# Mutations in a minibinder against a YlxQ family RNA-binding protein

The target is a YlxQ family RNA-binding protein from Alkalicoccus.

Target sequence: MNSKQKSLIGLMLRAGALIMGEELAVKAIQTKKAKAVIISKDASENTLKKISDKCNYYKVPLIQTGDRYEIGEALGKEARVVLALTDKGFAEAFMKHEVKSAE

Starting binder sequence: MSEEEEKELILIAAARTLARALESGDPTAKKIVKEAGLSEKAVKKILEIPDDIFAKGMELIEDFDKMMDFLAKELKKIAKSQ

Predicted starting complex, target first:
Amino acid sequence: MNSKQKSLIGLMLRAGALIMGEELAVKAIQTKKAKAVIISKDASENTLKKISDKCNYYKVPLIQTGDRYEIGEALGKEARVVLALTDKGFAEAFMKHEVKSAE
Amino acid sequence: MSEEEEKELILIAAARTLARALESGDPTAKKIVKEAGLSEKAVKKILEIPDDIFAKGMELIEDFDKMMDFLAKELKKIAKSQ
């Protein structure tokens, strides 16, 4: 997870464009409020399967990056495994930095 | 892209961030919007900024805290001129 991505999720939290937690993220995916989902690389197999299946079914981009402590630190909060991004513009900005890193 | 065009994109992205925060009920966003005298129509128009334009502006920002401070100052200038 790069420094730009960390800064963006911190800003998304302040802007109210971010939902934290597995259960709330699933709800956001099912109601099409989630424009993208972030899941930590250290997520349990059970959590990853559940989130991945929902994202596939509802055609929501899934980004696996960082670990739960790195994500929590970027938010100024405790460890977090699953985030739903609820603003398309923020989600696009986050994914642009993901694509840049994959080069 | 000119330096002025980059500043405009940054301000556009900052403004939409503020509008999103206001929509979510953030107390700081409410205060900034009230002090600037932004109407509900103005906020709605800012939220209509295309996602790709917003994303371009967000790409240019190096320090988001600094950006929000800059926006708050620019909005106060606009409010004084009205």
């Amino acid at each position: 997870m790069n420094s730009k991505q960390k800064s963006l999720i911190g800003l998304m939290l302040r802007a109210g464009a971010l939902i934290m937690g597995e259960e709330l993220a699933v709800k956001a995916i099912q109601t099409k409020k989630a424009k993208a989902v972030i899941i930590s690389k250290d997520a349990s197999e059970n959590t990853l399967k559940k989130i991945s299946d929902k994202c596939n079914y509802y055609k929501v981009p899934l980004i696996q990056t960082g670990d739960r402590y790195e994500i929590g630190e970027a938010l100024g909060k405790e460890a977090r495994v699953v985030l739903a991004l609820t603003d398309k513009g923020f989600a696009e900005a986050f994914m642009k930095h993901e694509v840049k890193s994959a080069e | 892209m000119s330096e002025e065009e980059e500043k405009e994109l940054i301000l556009i992205a900052a403004a939409r961030t503020l509008a999103r925060a206001l929509e979510s009920g953030d107390p700081t966003a409410k205060k900034i919007v009230k002090e600037a005298g932004l109407s509900e129509k103005a906020v709605k128009k800012i939220l209509e900024i295309p996602d790709d334009i917003f994303a371009k502006g967000m790409e240019l920002i190096e320090d988001f805290d600094k950006m929000m401070d800059f926006l708050a100052k620019e909005l106060k200038k606009i409010a004084k001129s009205q």

All structures and outcomes described here come from computational prediction rather than measurement.

## Arginine in place of Ala21

The first mutant puts arginine in place of Ala21, which lies in the binder's first helix and rests against target Ala15. The mutation sharply lowers predicted affinity, so the starting design remains the incumbent, the best design so far. No reliable bound arrangement emerges, which suggests too little room for a long side chain.

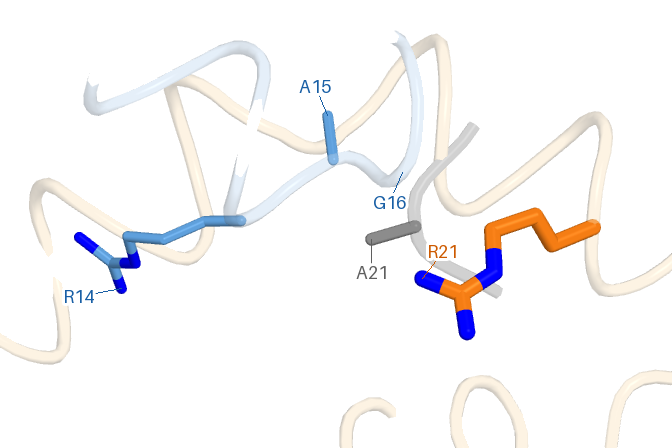
Arginine (orange) in place of Ala21 (gray), laid onto the earlier design's pose, with target Arg14, Ala15 and Gly16 in blue. Throughout, dashed lines are the polar contacts of just the one model drawn; only those that persist from model to model count as bonds in the text.

## Histidine in place of Asp51

Binder Asp51, in helix 4, touches target Lys88 and Gly89 and lies near the like charge of target Asp87. With histidine in its place, the computed verdict is strongly detrimental, and the incumbent stays. The mutant cannot be placed on the target with confidence. Removing a repulsion might have been expected to help, and the contacts do not explain the loss.

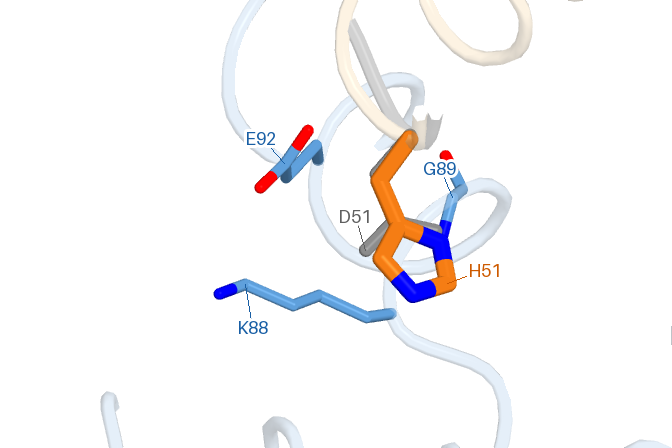
Histidine in place of Asp51, with target Lys88, Gly89 and Glu92.

## Methionine in place of Phe64

Binder Phe64, in helix 5, lies against target Ser7, Leu8 and Leu11. With methionine in its place, predicted binding deteriorates greatly, and phenylalanine is kept. The model finds no convincing complex. Methionine is hydrophobic but flexible, and this target helix may need the broad, rigid face of a ring.

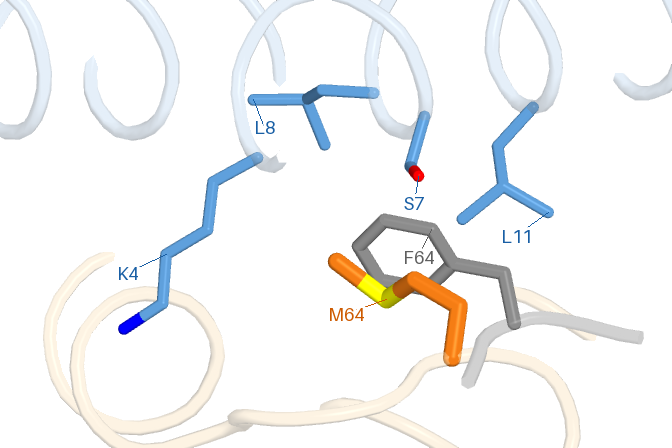
Methionine in place of Phe64, with target Lys4, Ser7, Leu8 and Leu11.

## Phenylalanine in place of Met68

Binder Met68, a turn further along helix 5, only grazes target Leu11. Phenylalanine in its place seems highly favorable to modelled binding, and this mutant becomes the incumbent. The ring packs against target Arg14, whose long side chain and flat, charged tip suit an aromatic partner. Elsewhere, binder Arg20 gains hydrogen bonds to the target backbone at Ala15 and Gly16, and binder Ser24 to that of Gly16. Part of the benefit may therefore come from a better seating of helix 1.

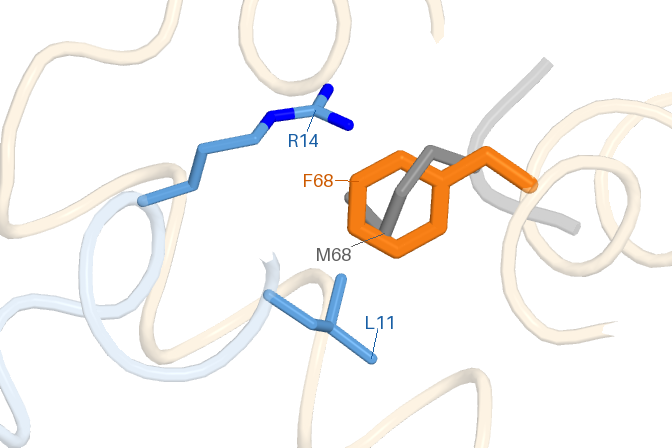
Phenylalanine in place of Met68, with target Leu11 and Arg14.

## Tryptophan in place of Arg20

Besides making those backbone hydrogen bonds, binder Arg20 touches target Ala15 and forms a salt bridge with target Asp87. Once tryptophan takes its place, the predicted interaction is severely undermined, and the mutation is dropped. Trp20 keeps only the contact with Ala15. The lost polar contacts need not be the cause, since the bulky, rigid indole may simply fit poorly here.

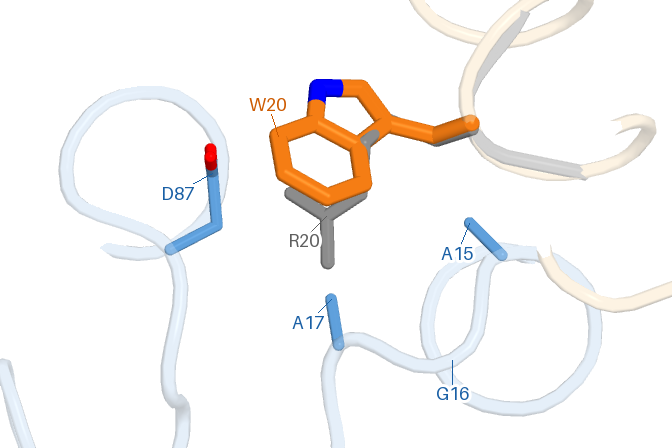
Tryptophan in place of Arg20, with target Ala15, Gly16, Ala17 and Asp87.

## Isoleucine in place of Met67

Binder Met67, in helix 5, leans on target Leu11. Isoleucine in its place leaves predicted affinity about the same, and the incumbent stands. Ile67 meets the same leucine, so either hydrophobic side chain appears to serve.

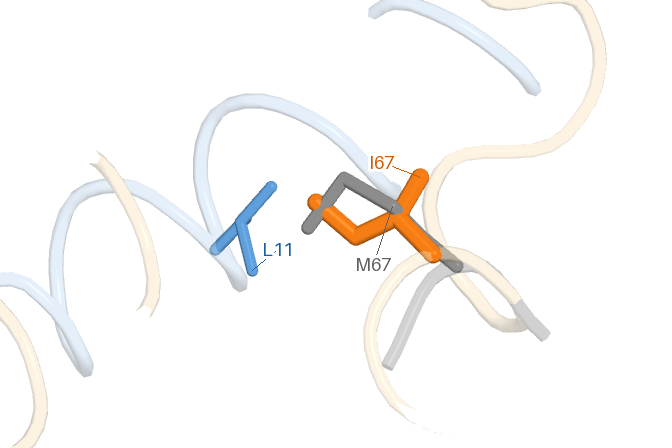
Isoleucine in place of Met67, with target Leu11.

## Tyrosine in place of Phe64

Tyrosine in place of binder Phe64 adds a hydroxyl to the ring that covers target Ser7, Leu8 and Leu11. The computed verdict is beneficial, and Tyr64 joins Phe68 in the incumbent. Tyrosine retains the packing, reaches target Lys4 and forms a hydrogen bond with target His97. The backbone of binder Ile61 also gains a hydrogen bond to Lys4. The likely advantage is that polar contacts are added without sacrificing the ring.

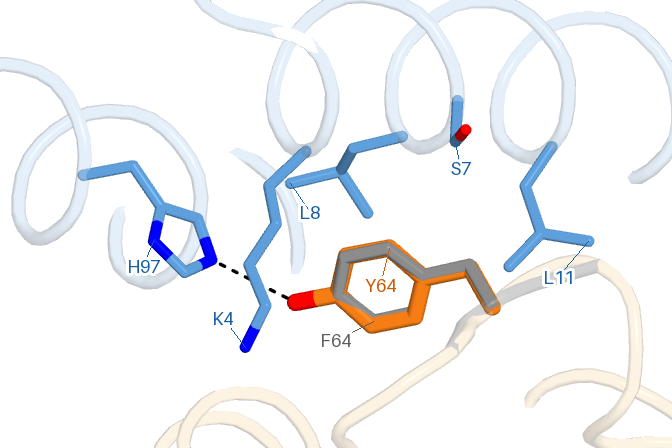
Tyrosine in place of Phe64, with target Lys4, Ser7, Leu8, Leu11 and His97.

## Tryptophan in place of Ser24

Binder Ser24, in helix 1, hydrogen bonds to the backbone of target Ala15 and Gly16. With tryptophan in its place, predicted binding persists essentially unchanged, and serine stays. Trp24 lies against the same residues, so the new packing may offset the lost hydrogen bonds.

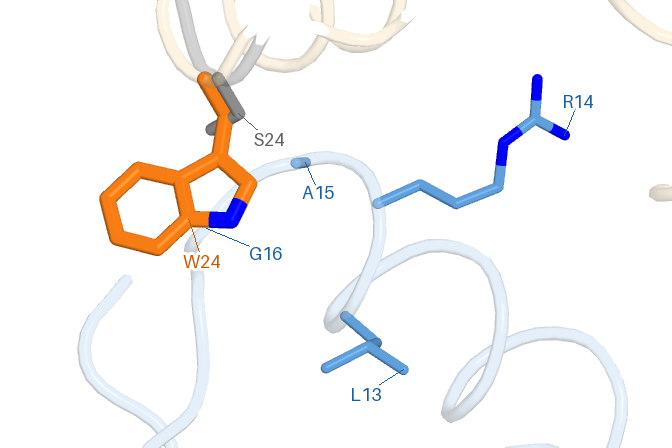
Tryptophan in place of Ser24, with target Leu13, Arg14, Ala15 and Gly16.

## Alanine in place of Tyr64

Binder Tyr64 contacts target Lys4, Ser7, Leu8 and Leu11 and hydrogen bonds to His97. Alanine in its place seems very unfavorable to modelled binding and is not adopted. Ala64 reaches only Ser7 and Leu11. Although the backbone of binder Glu59 gains a hydrogen bond to Lys4, binder Arg20 loses its bond to target Gly16, and binder Met58 and Glu59 stop packing against target Phe90 and Lys96, respectively. The ring probably steadies the wider interface, consistent with the methionine result.

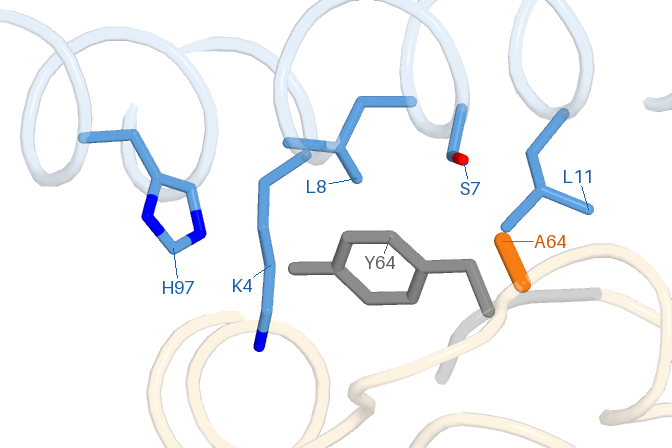
Alanine in place of Tyr64, with target Lys4, Ser7, Leu8, Leu11 and His97.

## Serine in place of Glu59

Binder Glu59, in helix 4, lies against target Lys96 and forms a salt bridge with it. Once serine takes its place, the predicted interaction is preserved at about the level of the incumbent, which is retained. Ser59 hardly reaches Lys96, while binder Met58 picks up a contact with target Ala93. The salt bridge may be worth little, or the new packing may compensate.

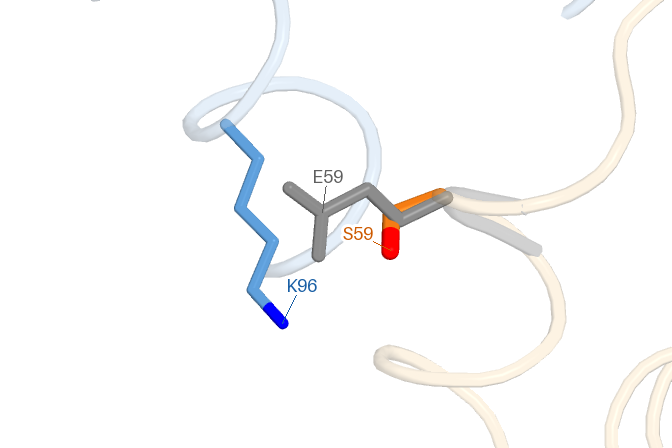
Serine in place of Glu59, with target Lys96.

## Asparagine in place of Asp65

Binder Asp65, in helix 5, makes only glancing contact with target Ser7 in the incumbent. Asparagine in its place keeps predicted affinity roughly unchanged and is not carried forward. Asn65 brushes Ser7 just as lightly, and binder Glu59 loses its packing against target Lys96. The charge at position 65 appears dispensable.

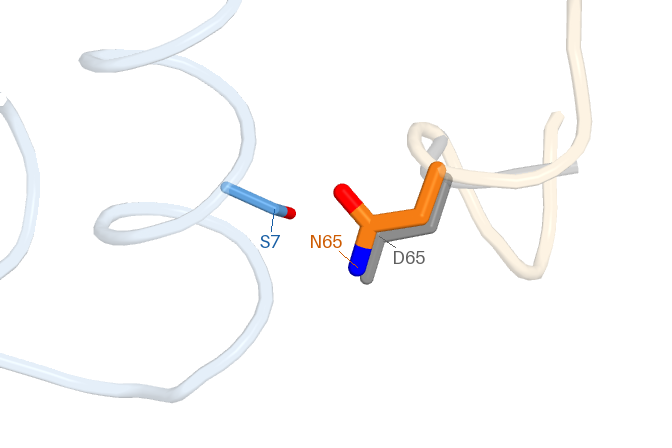
Asparagine in place of Asp65, with target Ser7.

## Valine in place of Ala55

Binder Ala55, in helix 4, is just within reach of target Gly89, Glu92, Ala93 and Lys96. Valine in its place is computed to be beneficial and enters the incumbent alongside Tyr64 and Phe68. Val55 packs against Gly89 and Lys96. Its extra methyl groups probably fill a gap that alanine leaves open, as glycine has no side chain to fill it from the target's side.

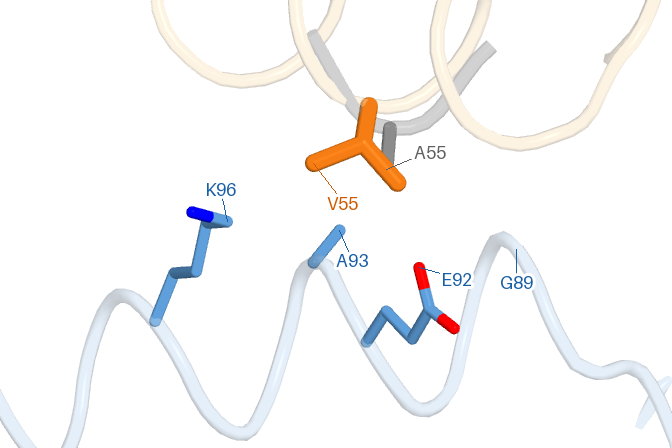
Valine in place of Ala55, with target Gly89, Glu92, Ala93 and Lys96.

## Tyrosine in place of Asp26

Binder Asp26, in a loop, forms a salt bridge with target Arg14. With tyrosine in its place, predicted binding deteriorates, and aspartate is kept. Tyr26 packs against Arg14, while binder Phe68 exchanges that arginine for target Leu11. The cost may come from losing the charge pair, from competition between the rings for Arg14, or from both.

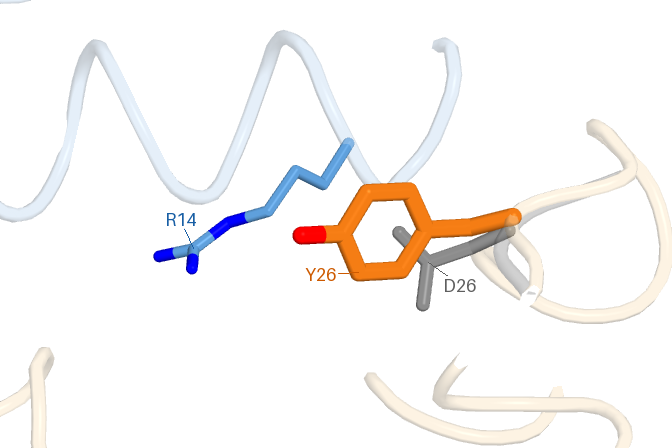
Tyrosine in place of Asp26, with target Arg14.

## Alanine in place of Arg20

In the incumbent, binder Arg20 touches target Ala15, hydrogen bonds to the Gly16 backbone and pairs with Asp87. Alanine in its place seems inconsequential for modelled binding, and the incumbent stays. Ala20 touches only Ala15, and binder Tyr64 no longer packs against target His97. Tryptophan also gives up the polar contacts, in an earlier incumbent, yet fares far worse. This points to its bulk as the likelier problem and suggests that a well-connected residue can still be dispensable.

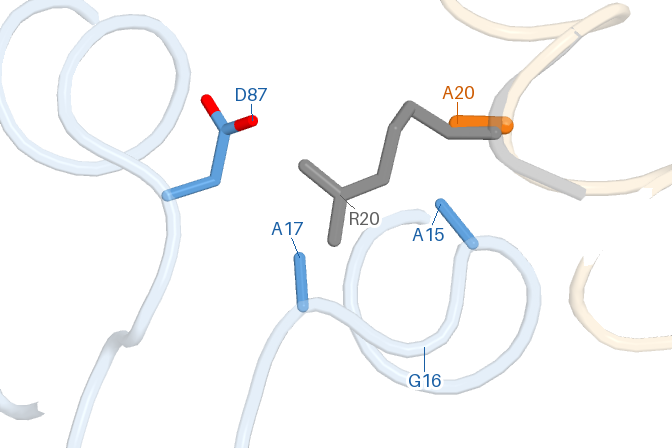
Alanine in place of Arg20, with target Ala15, Gly16, Ala17 and Asp87.

## Glutamate in place of Ala21

Binder Ala21 now sits in light contact with target Arg14 and Ala15. Once glutamate takes its place, the predicted interaction is badly undermined, and the mutant is set aside. No dependable complex is found, despite the prospect of pairing with Arg14. Since arginine also fares badly here, size is a likelier cause than the sign of the charge.

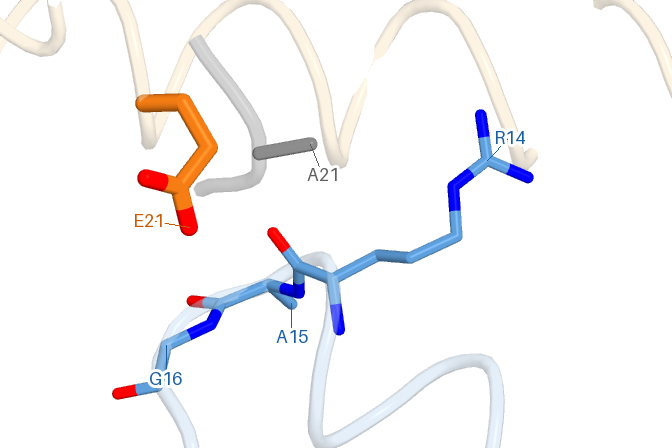
Glutamate in place of Ala21, laid onto the earlier design's pose, with target Arg14, Ala15 and Gly16.

## Proline in place of Ala21

This mutant has proline in place of binder Ala21, beside the same target Arg14 and Ala15. The mutation greatly lowers predicted affinity, and alanine remains. Again the binding mode is uncertain. Proline lacks the backbone amide hydrogen that a helix uses, so it may distort helix 1 as well as crowd a tight site.

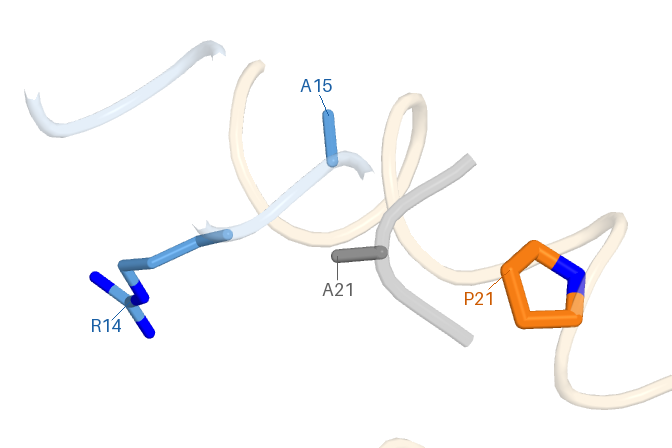
Proline in place of Ala21, laid onto the earlier design's pose, with target Arg14 and Ala15.

## Aspartate in place of Glu59

Aspartate in place of binder Glu59 shortens the side chain that packs and pairs with target Lys96. The computed effect is negligible, and glutamate is retained. Asp59 forms a salt bridge with target Lys100 instead. Taken with the serine mutant, this suggests that the pairing with Lys96 is not essential.

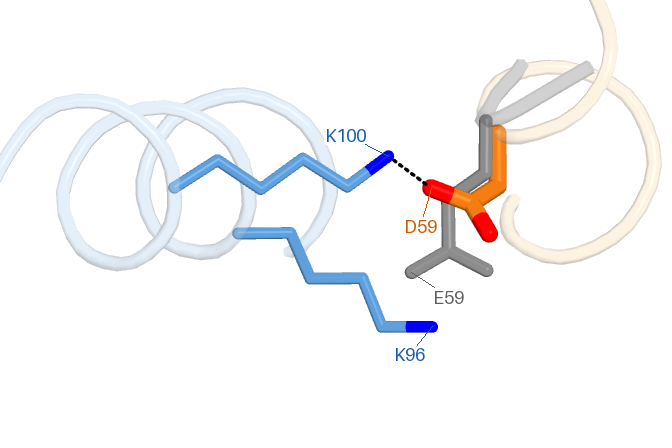
Aspartate in place of Glu59, with target Lys96 and Lys100.

## The design with Val55, Tyr64 and Phe68

The best design overall has valine in place of Ala55, tyrosine in place of Phe64 and phenylalanine in place of Met68. Its predicted binding is far better than that of the starting design, and its interface is modelled with confidence.

Final binder sequence: MSEEEEKELILIAAARTLARALESGDPTAKKIVKEAGLSEKAVKKILEIPDDIFVKGMELIEDYDKMFDFLAKELKKIAKSQ

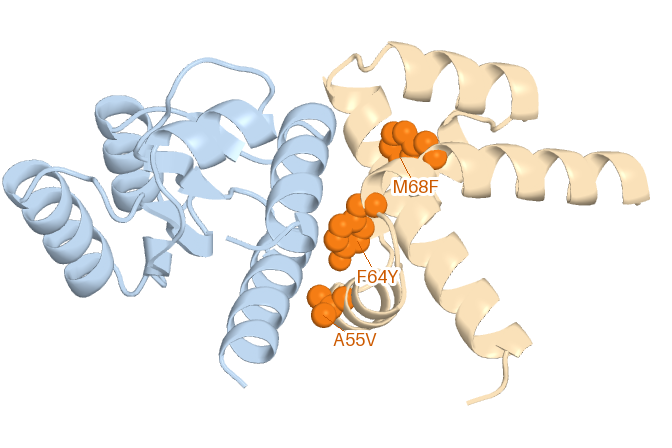
The whole final complex, with the target in pale blue, the binder in pale orange and the side chains that differ from the start as orange spheres.

## What this target wants from a binder

The predictions favor aromatic rings on binder helix 5. Position 64 needs one against target Ser7, Leu8 and Leu11, preferably tyrosine, which also hydrogen bonds to His97. At position 68, phenylalanine suits target Arg14. In helix 4, valine at 55 fits against target Gly89 and Lys96. Binder Thr17, Phe54 and Met58 cover target Phe90, and binder Arg16 pairs with target Asp87, although no mutant tests these positions.

The predictions also favor keeping a small alanine at binder position 21, an aspartate at 26 to pair with target Arg14, and Asp51, whose role is unexplained. Positions 24, 59, 65 and 67 tolerate the replacements tried, and position 20 accepts arginine or alanine. The changes to avoid are loss of the ring at 64, long charged residues or proline at 21, tryptophan at 20, tyrosine at 26 and histidine at 51.